Tuning a nanobody against a Campylobacter leucine-rich repeat protein

The binder covers a surface of loops near the target's N-terminus, where methionines and aromatic side chains lie beside polar and charged ones. The target is a BspA family leucine-rich repeat surface protein from an unclassified Campylobacter, possibly just one domain of it.

Target sequence: MNTWDTGNVHDMSAMFYDCYSLNKKILFDTKNVKTMRNMFVDCRSFNQKLSFNTKNVEDFSGMFSGCKSLNQTFDFDMSSAKK

Starting nanobody: QVQLVESGGGLVQAGGSLRLSCGASGTGFTVHVMGWYRQASGKQRELVASISKGGLTVYADSVKGRFTISRDNAKNTVYLQMNSLKPEDTAVYYCKAVTLRDNRFSSYWGQGTQVTVSS

In silico complex, binder last:
């Protein structure tokens, strides 16, 4: 899945909410993102590694809820997480 | 209750253009993400393009450079400009909206509009 210039994006919440068949690499520039709340809810086919810069992300709640096919580990920087 | 109404589908020759519209009606919610999906006969429904209220866009690789998604936040309406259409773009196109109400997201689908591209 190709991306637009995302370097100024602060809010990626629910971006792929209920994207049942999504299973492509997501190559976003996430350096300024503050929330990824519910970003991949019910992405039932999703099983790709993500290389997001999460240093500024404050809300991860529900990010992968319902990702039934997901079998990856993520080493996200959680230092700014409030949720 | 959120209702989505698509329009703009039809029959077009290869190389032609169509513009799809989808309006979300109702009160008491914010439309957070809007997008277009398509389902060709015998295939899974796939994401074509989506756009957040903040302007983040994503496109399927097969349509990048040919399709442009945009939205009018005041009207809760999303548009898909489809240029350089190919027979492979033939599908039912569905509007999707992800709404936020009382700090909860929900998703809604339109009934679909047929796009047929003849060679």
């Amino acid at each position: 899945m190709n991306t637009w210039d995302t370097g100024n994006v602060h809010d990626m919440s629910a971006m792929f909410y209920d994207c049942y068949s999504l299973n492509k690499k997501i190559l976003f520039d996430t350096k300024n993102v503050k929330t990824m709340r519910n970003m991949f809810v019910d992405c039932r086919s999703f099983n790709q590694k993500l290389s997001f810069n999460t240093k500024n992300v404050e809300d991860f709640s529900g990010m992968f809820s319902g990702c039934k096919s997901l079998n990856q580990t993520f080493d996200f920087d959680m230092s700014s997480a409030k949720k | 209750q959120v209702q989505l109404v698509e329009s703009g589908g039809g029959l077009v020759q290869a190389g032609g253009s169509l513009r799809l519209s989808c309006g979300a009606s109702g009160t008491g919610f914010t439309v957070h993400v809007m997008g277009w999906y398509r389902q060709a006969s015998g295939k899974q429904r796939e994401l074509v393009a989506s756009i957040s209220k903040g302007g983040l866009t994503v496109y399927a690789d097969s349509v990048k450079g040919r399709f442009t998604i945009s939205r009018d936040n005041a009207k809760n309406t999303v548009y898909l400009q489809m240029n350089s259409l190919k027979p492979e773009d033939t599908a039912v196109y569905y509007c999707k909206a992800v709404t936020l109400r009382d700090n909860r997201f929900s998703s809604y689908w339109g009934q679909g509009t047929q796009v047929t591209v003849s060679s």

All structures and binding outcomes here come from computation, not experiment. Numbering is sequential along each chain, following no antibody scheme. Changes are always to the binder, and each variant is compared with the current lead, initially the starting nanobody.

1. S52D and V58E add acids to CDR2. S52 grazes target M15, while V58 rests against target M1, M15, F16 and F28. The result is a large predicted loss, and no reliable pose emerges. Burying a carboxylate among those nonpolar residues is probably costly, though S52D may contribute.

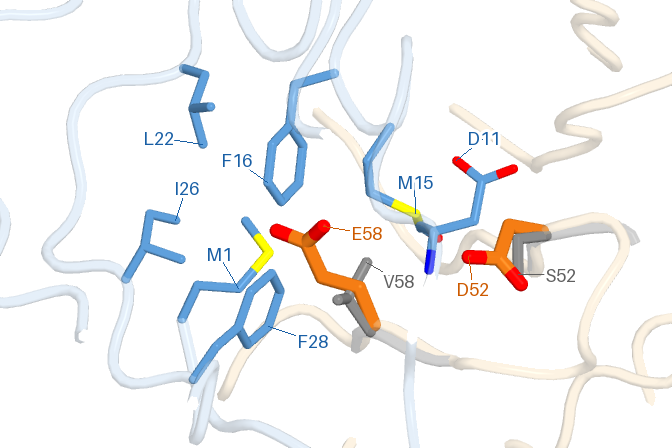
V58E and S52D overlaid on the lead's pose near target M1, M15, F16 and F28, with old side chains gray, new ones orange and target residues blue. These views use one predicted model apiece and draw its polar contacts as dashes; the discussion ignores those that don't recur across predictions.

2. In CDR3, V98G removes a side chain lying against target Y17, and S107Y replaces a serine that touches Y17 and hydrogen-bonds to target D18. The variant ranks far lower and cannot be placed confidently. Lost packing at 98 or crowding at 107 could be responsible.

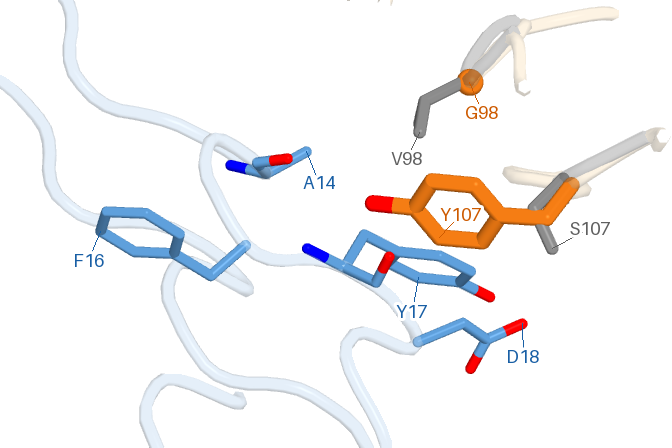
S107Y and V98G overlaid on the lead's pose, with target Y17 and D18.

3. Y59T alters a CDR2 residue that brushes target M1 and N2. F105D replaces a CDR3 ring nestled among target S13, A14, Y17, R37 and N38. The pair is predicted to be very damaging, leaving the binding mode uncertain. Losing the extensively packed phenylalanine seems the likelier cause.

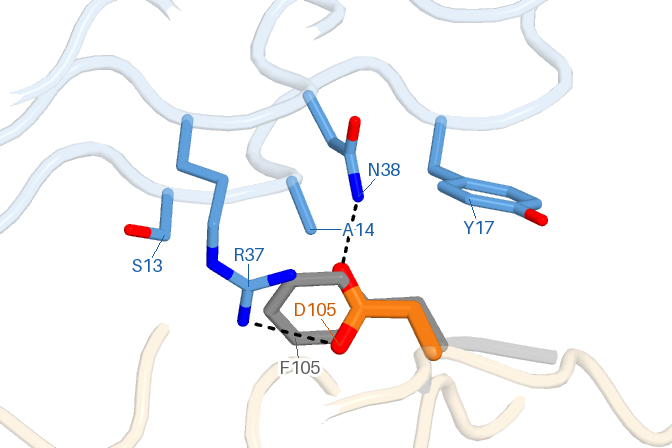
F105D with target S13, A14, Y17, R37 and N38.

4. S50F and L56W enlarge two CDR2 side chains. S50 hardly reaches target M15, whereas L56 sits on target T6, V9, M12 and M15. This variant scores below the current lead. F50 packs against target M15 and F16, and W56 adds target F28, but binder V58 loses M15 and F16. F50 may simply displace a useful neighbour.

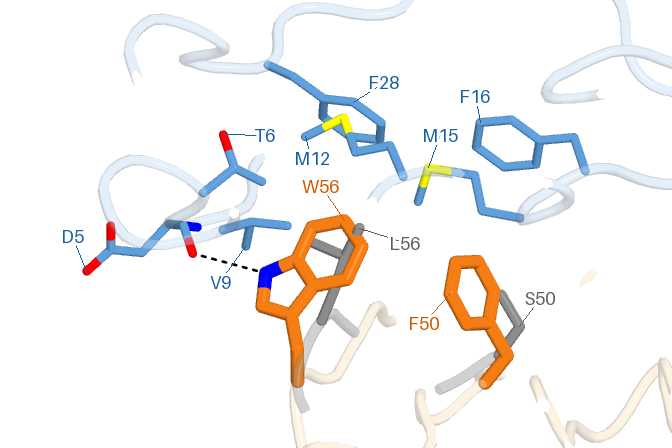
L56W and S50F with target T6, V9, M12, M15, F16 and F28.

5. K96L and N103D both fall in CDR3. K96 hydrogen-bonds to the backbone of target Y17 and D18, and the N103 backbone bonds to target R37. The predicted loss is large, with no dependable pose. Leucine cannot donate lysine's side-chain hydrogen bonds, a plausible but unisolated cause.

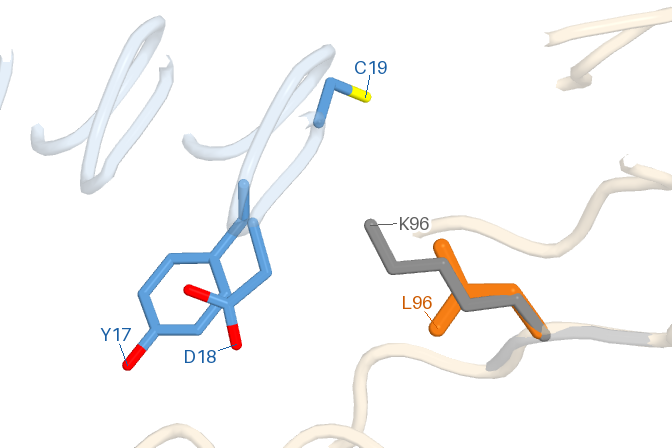
K96L overlaid on the lead's pose, with target Y17, D18 and C19.

6. L100A trims a CDR3 residue that skims target R37, and S107Y again replaces the serine bonded to target D18. The variant ranks much worse, and its placement is unresolved. Two poor variants now share Y107, casting suspicion on it, although neither tests it alone.

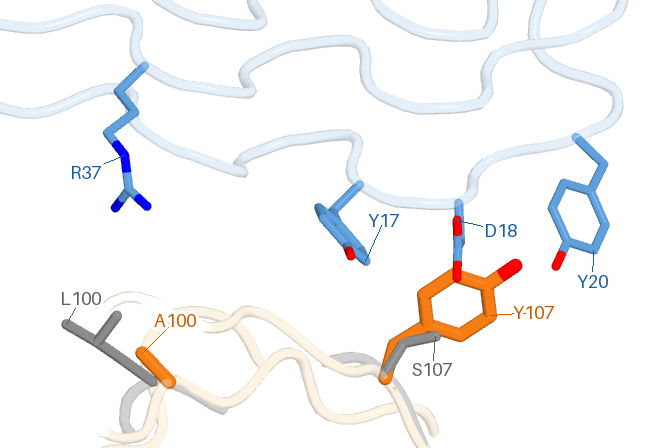
S107Y and L100A overlaid on the lead's pose, with target Y17, D18 and R37.

7. T57F replaces a CDR2 threonine that only just reaches target W4. It gives a predicted gain and is carried into the new lead. F57 packs against W4, and binder K96 also settles against target D18. A larger nonpolar side chain probably makes better use of the tryptophan's broad face.

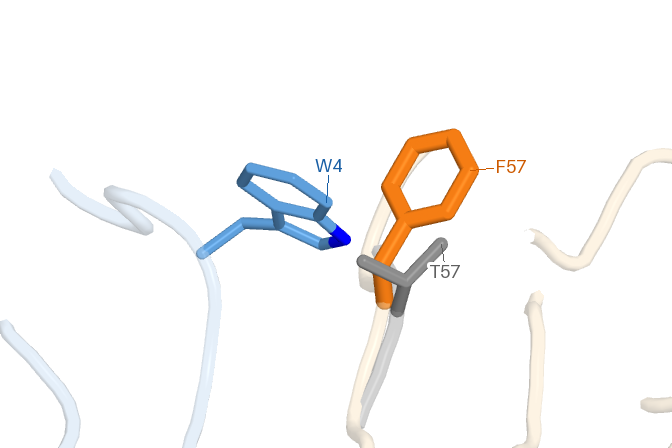
T57F with target W4.

8. Y59I replaces a tyrosine that now leans on target W4, and T99V alters a CDR3 position with no persistent target contact. The pair is predicted to be tolerated, ranking about level, and is not kept. I59 merely grazes target M1, and V99 stays uninvolved. The tyrosine's packing appears dispensable here.

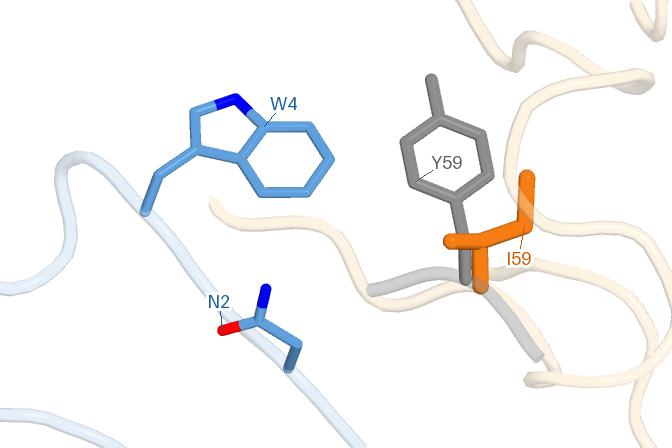
Y59I with target N2 and W4.

9. L56F replaces the leucine now resting on target T6, V9, M12, M15 and F28, while N103D replaces the asparagine hydrogen-bonded to target R37. The variant ranks higher, and both changes enter the lead. F56 covers the same residues, perhaps more fully. D103 keeps the backbone bond and forms a salt bridge with R37. Either could account for the gain, and the result points to K96L as the trouble in variant 5.

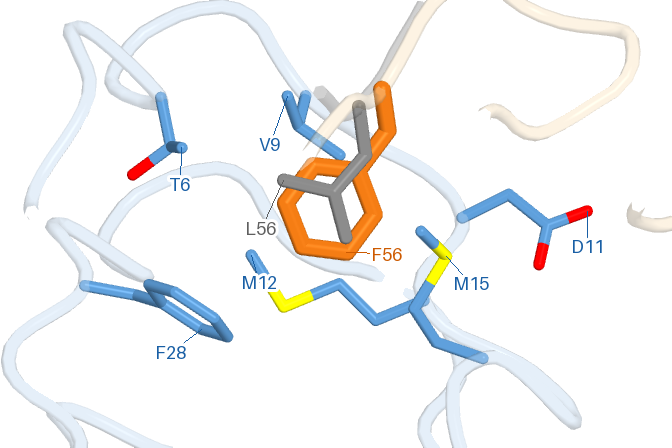
L56F with target T6, V9, M12, M15 and F28.

10. F57M exchanges the ring on target W4 for a flexible chain. The predicted outcome is essentially unchanged, so F57 stays. M57 holds no lasting contact, but in the binder's framework D61 gains a hydrogen bond to target N2 and K64 meets W4. These may compensate for the missing ring.

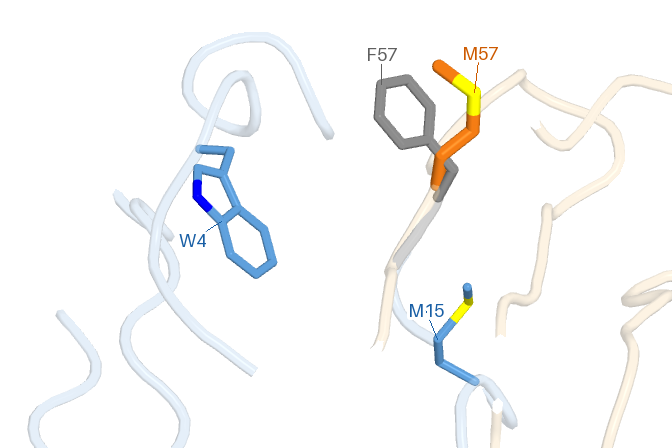
F57M with target W4 and M15.

11. H32L removes a CDR1 histidine that hydrogen-bonds to the side chain and backbone of target S13. Y59H replaces a residue that packs on target W4 and pairs backbone to backbone with target N2. The variant scores far below the current lead. L32 only brushes target A14, which binder V33 now contacts, and H59 keeps a bond to N2 but leaves W4. Since position 59 tolerated isoleucine, the lost S13 bonds are the stronger suspect.

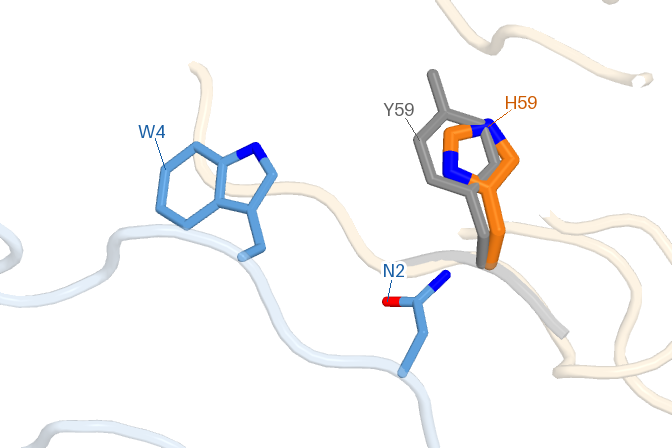
Y59H with target N2 and W4.

12. K96R alters the lysine bonded to the backbone of target Y17 and D18, and S106G removes a CDR3 side chain in light contact with Y17. A large predicted loss follows. R96 bonds to and packs against Y17 but lets go of D18, and G106 has no stable contact. Binder F105 also loses its backbone bond to Y17, and binder S107 its packing on D18. Arginine's bulk or glycine's flexibility may unsettle the loop.

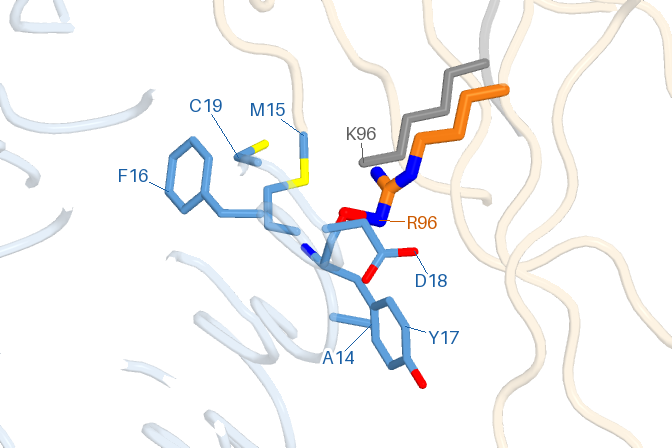
K96R with target Y17, D18 and C19.

13. F56S and V58R make two CDR2 residues polar, where together they cover target M1, T6, V9, M12, M15, F16 and F28. The variant ranks far worse and finds no convincing pose. As in variant 1, hydrophobic coverage is given up and a charge is introduced at 58, which this patch probably accommodates poorly.

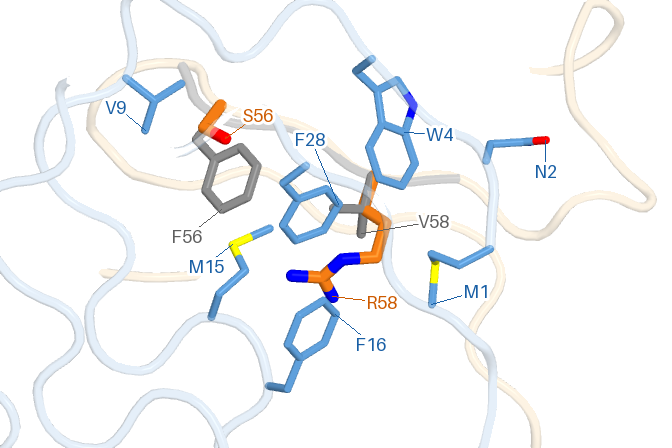
F56S and V58R overlaid on the lead's pose, with target M1, V9, M15, F16 and F28.

14. S107R replaces the serine that touches target Y17 and hydrogen-bonds to target D18. It is predicted to be damaging. R107 retains the packing and forms a salt bridge with D18, yet binder F105 loses its backbone bond to Y17. Together with the tyrosine variants, this suggests that bulk at 107 disturbs CDR3, even when the charges match.

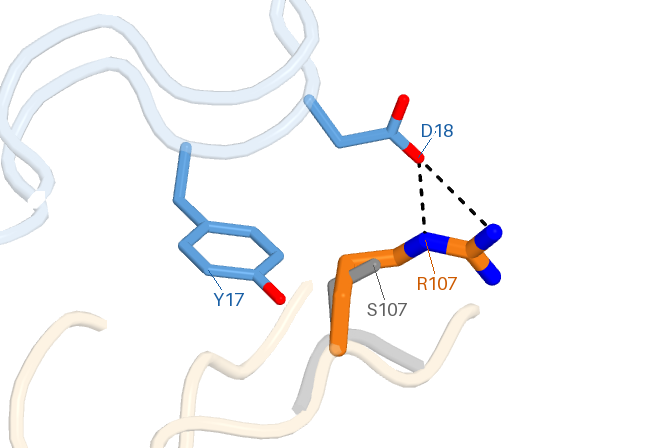
S107R with target Y17 and D18.

15. V33T adds a hydroxyl to a CDR1 residue packed on target M15, while Y59F removes one from the residue engaging target N2 and W4. The variant ranks much lower. T33 barely meets target S13, A14 and M15, and F59 only skims target M1 and N2. Both seem to loosen their hold, but the contacts do not explain why such modest changes cost so much.

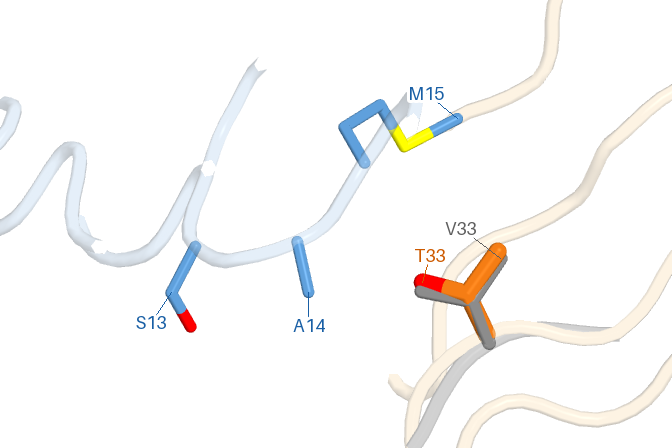
V33T with target S13, A14 and M15.

16. F56W enlarges the ring on target T6, V9, M12, M15 and F28, and Y59W enlarges the one beside target N2 and W4. The pair is predicted to be advantageous, and both are kept. W56 preserves the packing and adds a hydrogen bond to the backbone of target D11, presumably through its indole NH. W59 keeps the backbone pairing with N2 and spreads across target N2, T3 and W4, while binder D61 bonds to N2. Neither change is isolated, but the gain makes S50F the likelier problem in variant 4.

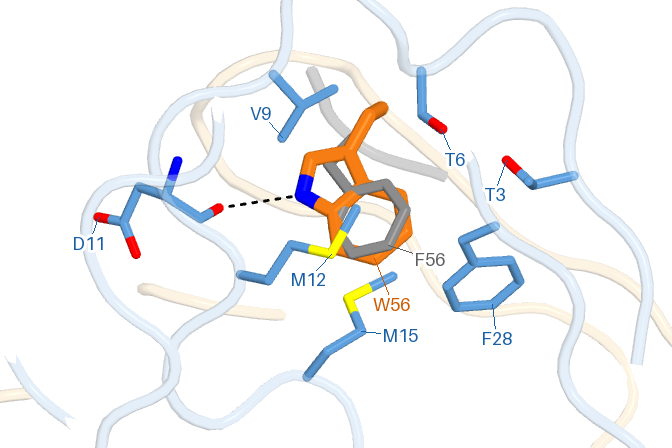
F56W with target T6, V9, D11, M12, M15 and F28.

The best design carries L56W, T57F, Y59W and N103D. It ranks far above the start, with a confidently predicted interface.

Final nanobody: QVQLVESGGGLVQAGGSLRLSCGASGTGFTVHVMGWYRQASGKQRELVASISKGGWFVWADSVKGRFTISRDNAKNTVYLQMNSLKPEDTAVYYCKAVTLRDDRFSSYWGQGTQVTVSS

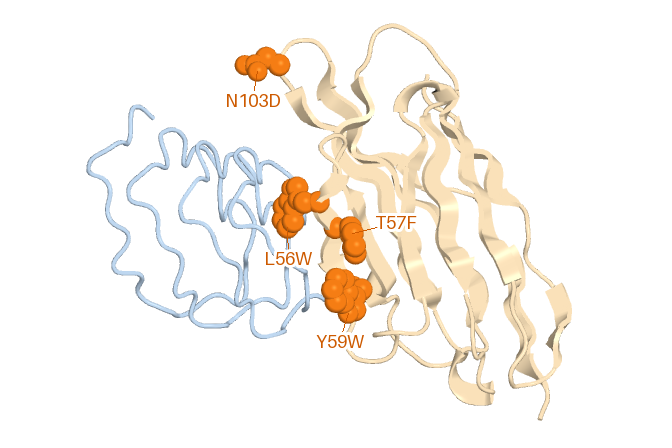
The final complex, with the target pale blue, the binder pale orange and side chains that differ from the start as orange spheres.

The predictions favor a binder whose CDR2 covers the target's hydrophobic patch: a large aromatic at 56 over V9, M12, M15 and F28, and a compact nonpolar residue at 58 against M1 and F16. Phenylalanine or methionine serves at 57, and tryptophan suits 59, beside target W4. In CDR1, they favor keeping H32 for its bonds to target S13, and V33 against target M15. In CDR3, they favor V98 and F105 around target Y17, K96 on the backbone of Y17 and D18, a small hydrogen-bonding residue at 107, and aspartate at 103 facing target R37.

Although most of the evidence comes from paired changes, the predictions argue against charge at binder positions 58 and 105, a small polar residue at 56, bulk at 50 or 107, and replacing K96. A new contact, even a salt bridge, can cost more than it brings if it disturbs a neighbour's.